Fitting a small helical binder to a baculovirus protein

A helical surface that mixes oily side chains with amides and charges poses a chemical problem: a partner must cover the nonpolar groups without leaving buried polar ones short of hydrogen bonds. Here that surface belongs to the uncharacterized 11.5 kDa protein in the IAP2-VLF1 intergenic region of Autographa californica nuclear polyhedrosis virus, and the partner is a two-helix minibinder of 74 residues.

Target sequence: MNTSVDVVTKLIHLQNNVLDIMREVDQYLNSDTPDYTIESLNAPGKQFDFLDEMLTKKLIESNAIVFDEKSKNLKIIHNNINMCLNWCINLITIKHYVQ

Starting binder: MTKEEEKELADKITRLRKKLEALNAEWAKEALEDAKTGEDPKRLQELLAELRALRPEILEVVKMGEEFIKKVMQ

Every structure and verdict below comes from computation, with no affinity measured. Each mutant is made from, and compared with, the best design so far, called the incumbent. Edits are always in the binder.

At the start, binder A10 rests against target I76, V72 grazes target V8, and K18 has no steady partner. What do A10→K, K18→E and V72→I do to affinity?

Result: No discernible effect is predicted, and the starting design stays. The binder sits differently, with K10 just reaching target L29 and N30, and I72 just reaching target V98. Two distinct placements apparently serve about equally well.

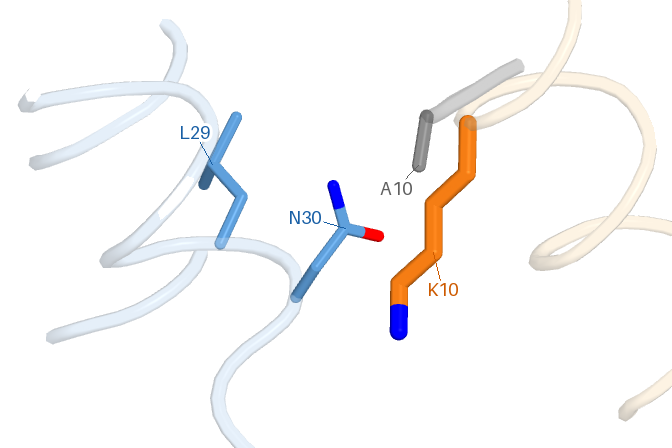
A10→K near target L29 and N30, with the old binder laid onto the new pose, the old side chain gray, the new one orange and target residues blue. Each close-up shows one of several predicted models, with close polar atoms joined by dashes; some don't hold up in repeat predictions, and the text doesn't count them.

Binder N24 lies against target N90, and D34 hydrogen-bonds to target Y97. Is the pair N24→D and D34→L enhancing, neutral or detrimental?

Result: Enhancing, by prediction, and this mutant becomes the incumbent. D24 only brushes target N90, while L34 and binder W27 meet target Y97 and binder A31 leaves it. Nonpolar cover may suit the tyrosine ring, although neither edit can take the credit alone.

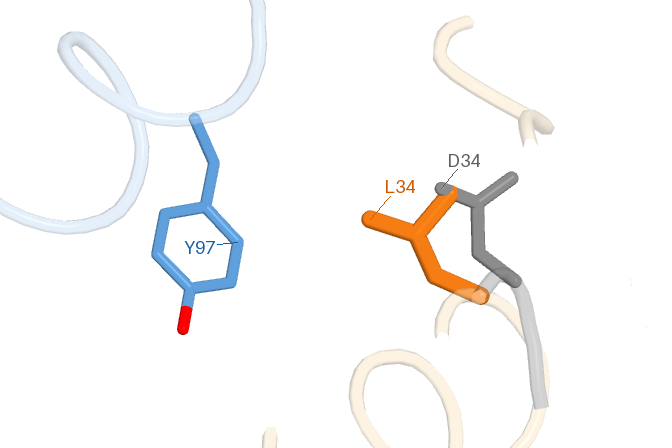
D34→L beside target Y97.

Binder W27 covers target T93, I94 and Y97, V72 meets target L74, and M73 meets target V8 and I12. Should W27→M, V72→F and M73→F keep, gain or lose binding?

Result: The mutant is expected to keep it, and is set aside. M27 holds target T93 and I94 but misses Y97, F72 adds target V8, and F73 keeps the same partners. Gains at one end may offset losses at the other.

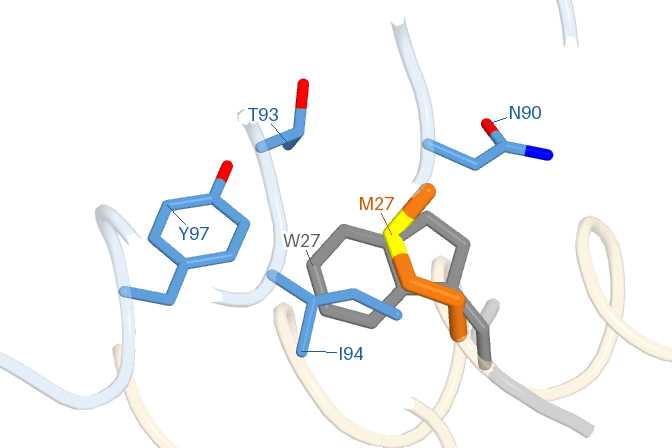
W27→M with target N90, T93, I94 and Y97.

Binder L44 sits against target Y97 and V98. Will the target be bound less tightly after L44→Y?

Result: Yes, less tightly in the model, so leucine stays. Y44 touches target V98 and Q99 instead, and binder W27 slips from target T93 and Y97 toward V98. The larger ring probably disturbs the packing around it.

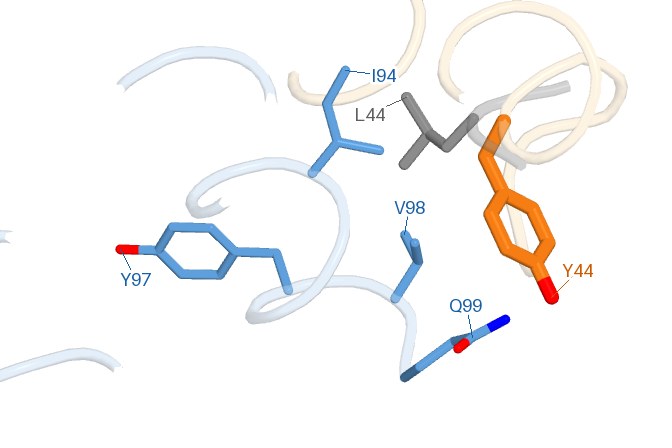
L44→Y with target I94, Y97, V98 and Q99.

Binder R55 lies on target W87, while V61 touches target N80 and makes a backbone hydrogen bond to it. Do R55→Q and V61→I make a better or a worse binder?

Result: A worse binder is predicted, and the incumbent stands. Both new residues keep those partners, but contacts elsewhere with target I76, N80 and Y97 disappear. Removing a positive charge near target D26 may contribute.

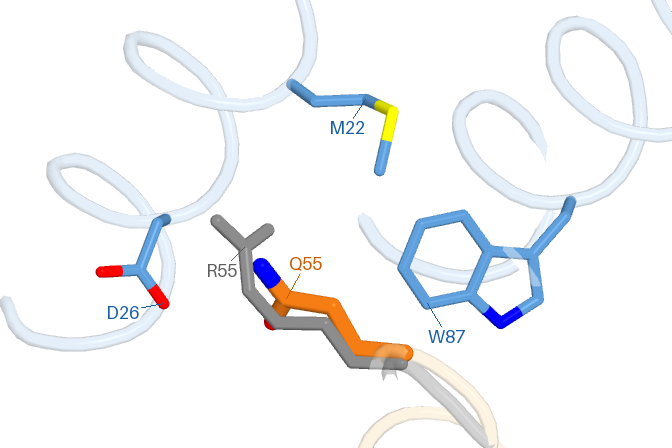
R55→Q with target M22, D26 and W87.

Binder L16 contacts target M83, L48 contacts target L91, I94 and K95, and R55 contacts target W87. How does affinity respond to L16→M, L48→T and R55→I?

Result: Predicted affinity decreases sharply, and the edits are dropped. No reliable placement emerges, so new contacts cannot be read. Shorter, branched side chains at 48 and 55 may fail to reach the target.

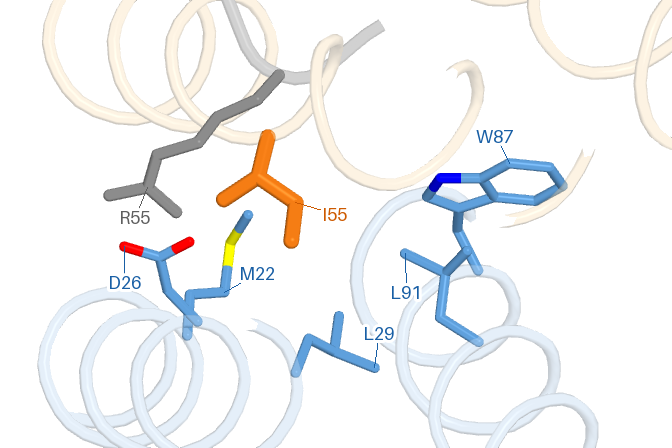
R55→I with target M22, D26, L29, W87 and L91.

Binder L51 touches target N90 and L91 and makes a backbone hydrogen bond to W87. Binder V62 meets target L19, and V72 target L74. Is binding kept, gained or lost with L51→E, V62→Y and V72→F?

Result: Some binding is predicted to be lost, so the incumbent remains. Both new rings reach more of the target, and E51 keeps the backbone bond. However, E51 lies against target L91 and I94, where burying a charge plausibly costs more than the rings return.

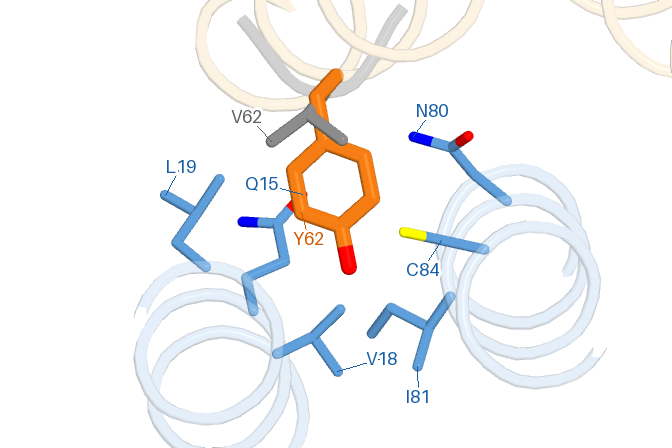
V62→Y with target Q15, V18, L19, N80, I81 and C84.

Binder V62 leans on target L19. Does V62→S loosen the hold on the target?

Result: No, the modelled hold is about equally tight, and valine stays. S62 hydrogen-bonds to target N80 as binder V61 lets go of it. The new polar contact may compensate for those lost.

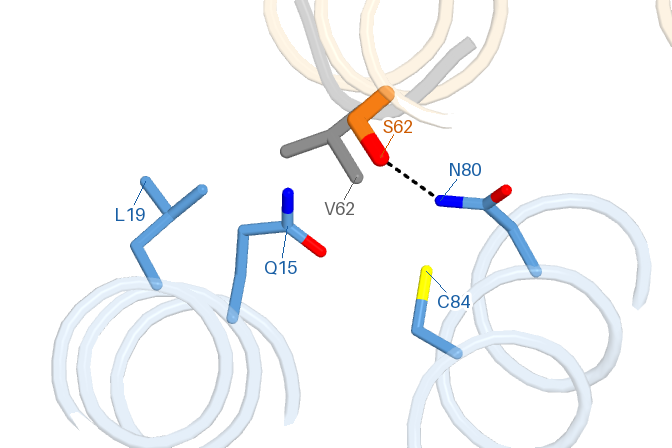
V62→S with target Q15, L19, N80 and C84.

Binder L20 touches target M83 and W87, and D24 grazes target N90. Binder R52 lies along target L29 and L91 and hydrogen-bonds to N30. Is the binder better or worse after L20→V, D24→N and R52→K?

Result: Far worse, as computed, with no dependable pose, and nothing is kept. Lysine retains the charge but lacks arginine's broad hydrogen-bonding tip. That is a possible cause, though this mutant does not isolate it.

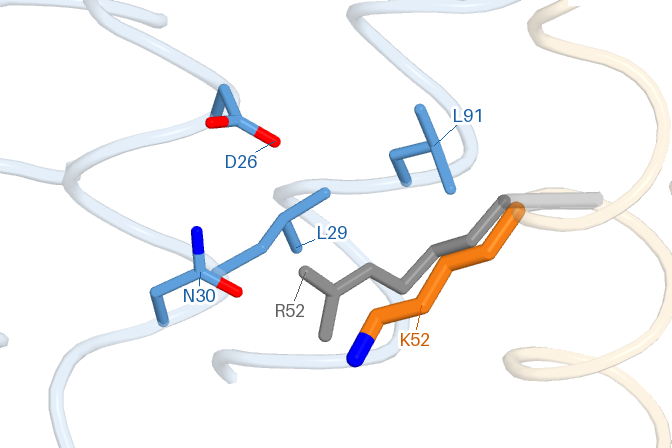
R52→K with target D26, L29, N30 and L91.

Binder L20 spans target M83 and W87. What effect does L20→V alone have on affinity?

Result: None is discernible in the prediction, and leucine stays. V20 keeps target W87 and gives up M83. This tolerance suggests that the preceding collapse involves the edits at 24 or 52, or the combination.

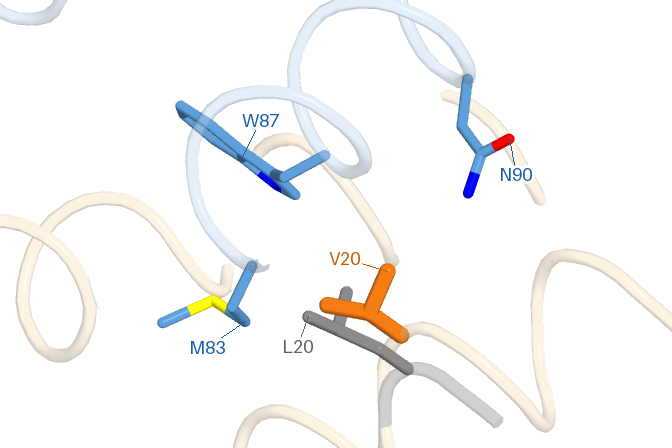
L20→V with target M83, W87 and N90.

With binder L20 on target M83 and W87, and binder W27 on target T93, I94 and Y97, are L20→V and W27→I together enhancing, neutral or detrimental?

Result: Neutral in the model, leaving the incumbent in place. V20 reaches both partners, and I27 meets target N90 and I94. A smaller nonpolar residue apparently can stand in for this tryptophan.

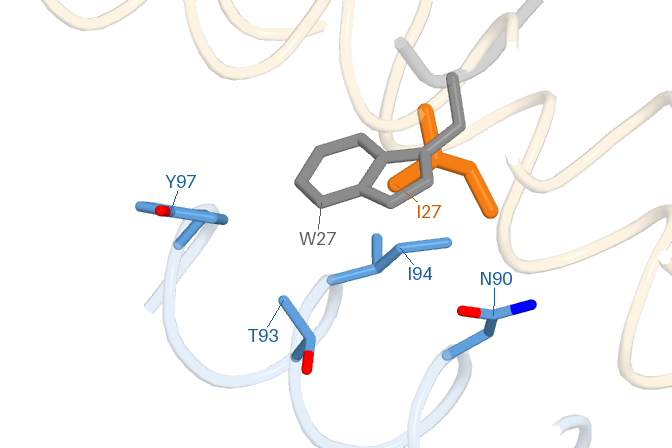
W27→I with target N90, T93, I94 and Y97.

Binder V61 engages target N80 through packing and a backbone hydrogen bond. Should V61→I alone keep, gain or lose binding?

Result: It is expected to keep binding, and is not adopted. I61 retains target N80 and adds M83. This points to R55→Q as the likelier liability in their earlier pairing.

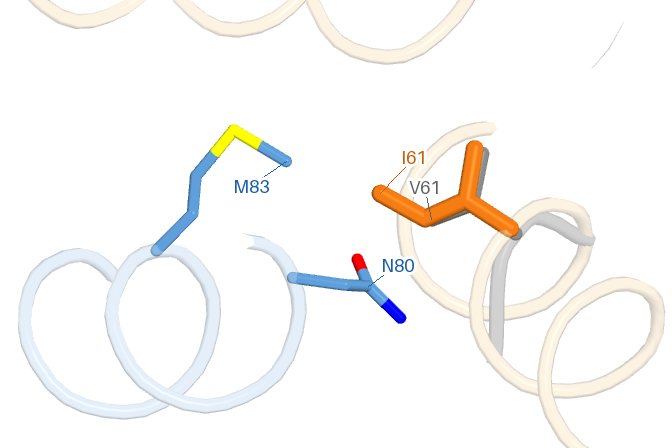
V61→I with target N80 and M83.

Binder Q45 touches target V98, and R55 rests on target W87. Will the target be held less tightly after Q45→Y and R55→V?

Result: Yes, far less tightly by prediction, and both edits are discarded. The pose is too uncertain to interpret. Three different replacements of R55 now accompany losses, which suggests that arginine matters, although each comes with other edits.

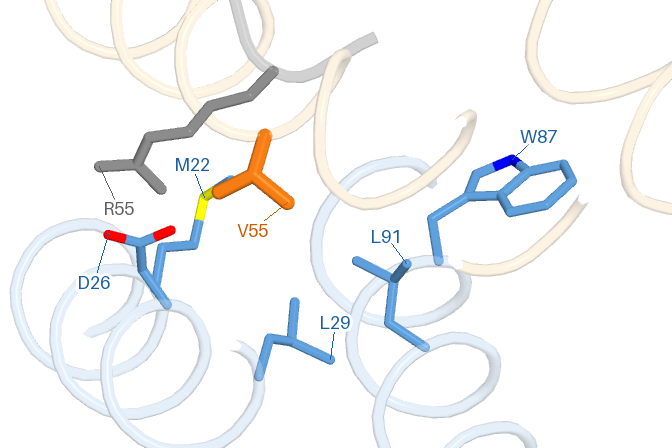
R55→V with target M22, D26, L29, W87 and L91.

Binder G65 scarcely reaches target Q15 and I77. Does G65→L give a better or a worse binder?

Result: A far better binder is predicted, and it becomes the incumbent. L65 settles against target Q15, I77 and N80. Leucine probably fills space that glycine leaves empty in this pose, and may also steady the helix, outweighing some lost contacts elsewhere.

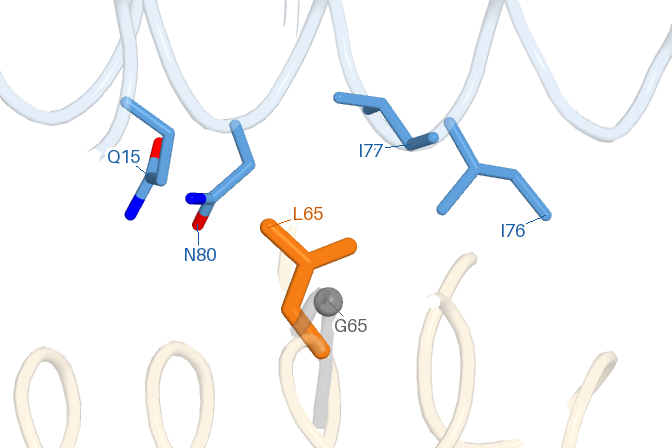
G65→L with target Q15, I76, I77 and N80.

Binder Q45 meets target V98, while L51 meets target N90 and L91, with a backbone bond to W87. What happens to affinity with Q45→L and L51→M?

Result: Computed affinity decreases greatly, and the incumbent holds. Both positions keep their partners, and M51 adds target I94. Binder R55 loses the salt bridge it makes to target D26 in the incumbent, but the contacts do not readily explain so large a drop.

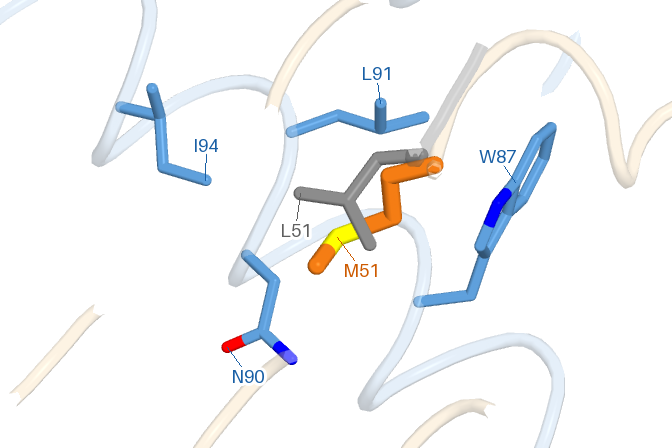
L51→M with target W87, N90, L91 and I94.

Binder W27 covers target T93, I94 and Y97, I58 touches target M83 and W87, and V72 now meets target N73. Would you class W27→V, I58→M and V72→S as enhancing, neutral or detrimental?

Result: Detrimental, as modelled, so none is retained. M58 adds target C84, but V27 keeps only target I94, and S72 has no lasting partner. Thinner packing at both ends of the interface is a plausible cause.

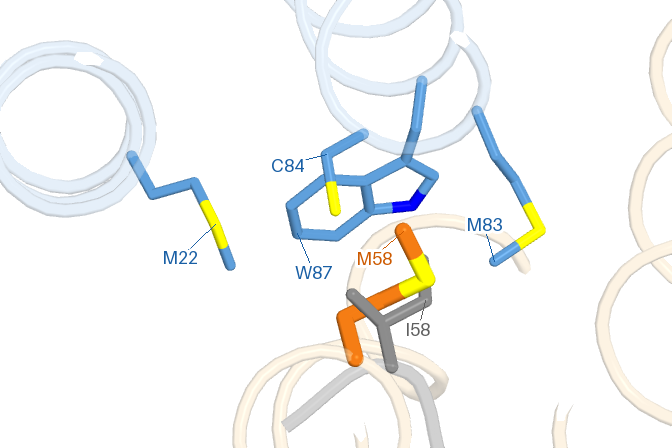
I58→M with target M22, M83, C84 and W87.

Binder L34 lies on target Y97, R52 touches target L29 and hydrogen-bonds to N30, and L59 skims target M22. Will L34→Q, R52→V and L59→Y keep, gain or lose binding?

Result: A large loss is expected, and the mutant is dropped. Q34 hydrogen-bonds to target Y97 and Y59 to target D26, but V52 hardly reaches the target and forfeits the bond to N30. Losing R52 is again a suspect, though not a proven cause.

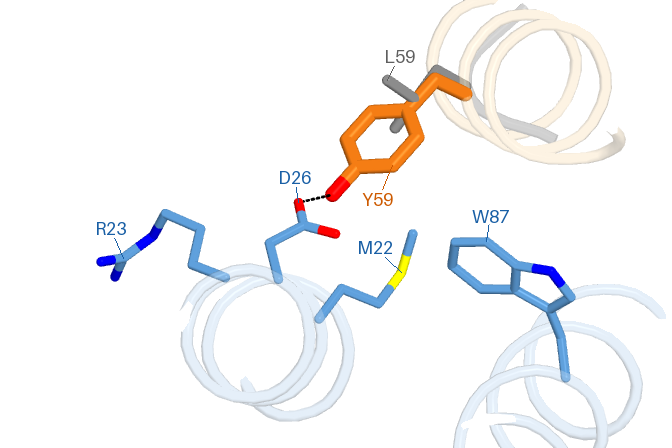
L59→Y with target M22, R23, D26 and W87.

Binder L16 touches target M83, loop residue D40 has no steady partner, and L65 sits against target Q15, I77 and N80. Is the target bound less tightly after L16→K, D40→G and L65→G?

Result: No, far more tightly in the prediction, and this mutant becomes the incumbent. K16 and G40 make no steady contact, and G65 only grazes the target. The binder shifts, bringing its E21 onto target M83 and its D24 onto target W87, with a hydrogen bond to N90. The gain seems to come from this repositioning, which may remove the need for leucine at 65, but no single edit can be credited.

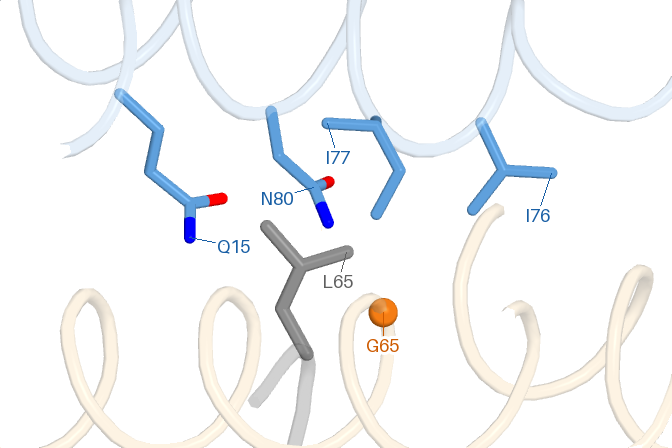
L65→G with target Q15, I76, I77 and N80.

This mutant is the best design overall, predicted to be far better than the start. It carries L16→K, N24→D, D34→L and D40→G, with position 65 back to glycine.

Final binder: MTKEEEKELADKITRKRKKLEALDAEWAKEALELAKTGEGPKRLQELLAELRALRPEILEVVKMGEEFIKKVMQ

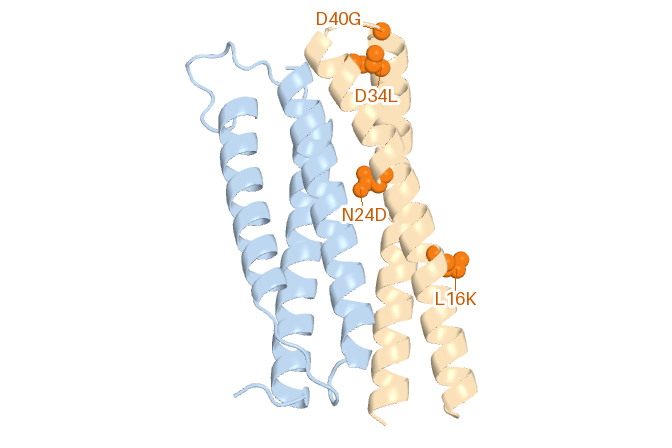
The final complex, with the target pale blue, the binder pale orange and side chains that differ from the start as orange spheres.

The predictions favor a binder that lays nonpolar side chains along the target's helical face. In the final pose, binder I13, F68 and I69 cover the patch around target I76 and I77. Binder L20, I58 and V61 gather around target M83 and W87, and binder A31, L32 and L44 cover the stretch from target T93 to V98. Polar groups complete the fit: binder D24 bonds to target N90, E6 to target N73, and E66 to target Q15.

They also favor arginine at binder 52 and 55. R52 pairs with target D26 and N30, while R55 lies on target W87 and bonds to the backbone of target M22. Every mutant replacing either fares worse, though always alongside other edits. In the earlier pose, binder positions 20, 27, 61 and 62 tolerate some change, while tyrosine at 44 is best avoided, as, less certainly, are glutamate or methionine at 51. The preference at 65 appears to depend on placement: leucine helps greatly in one pose, yet the best predicted design has glycine there.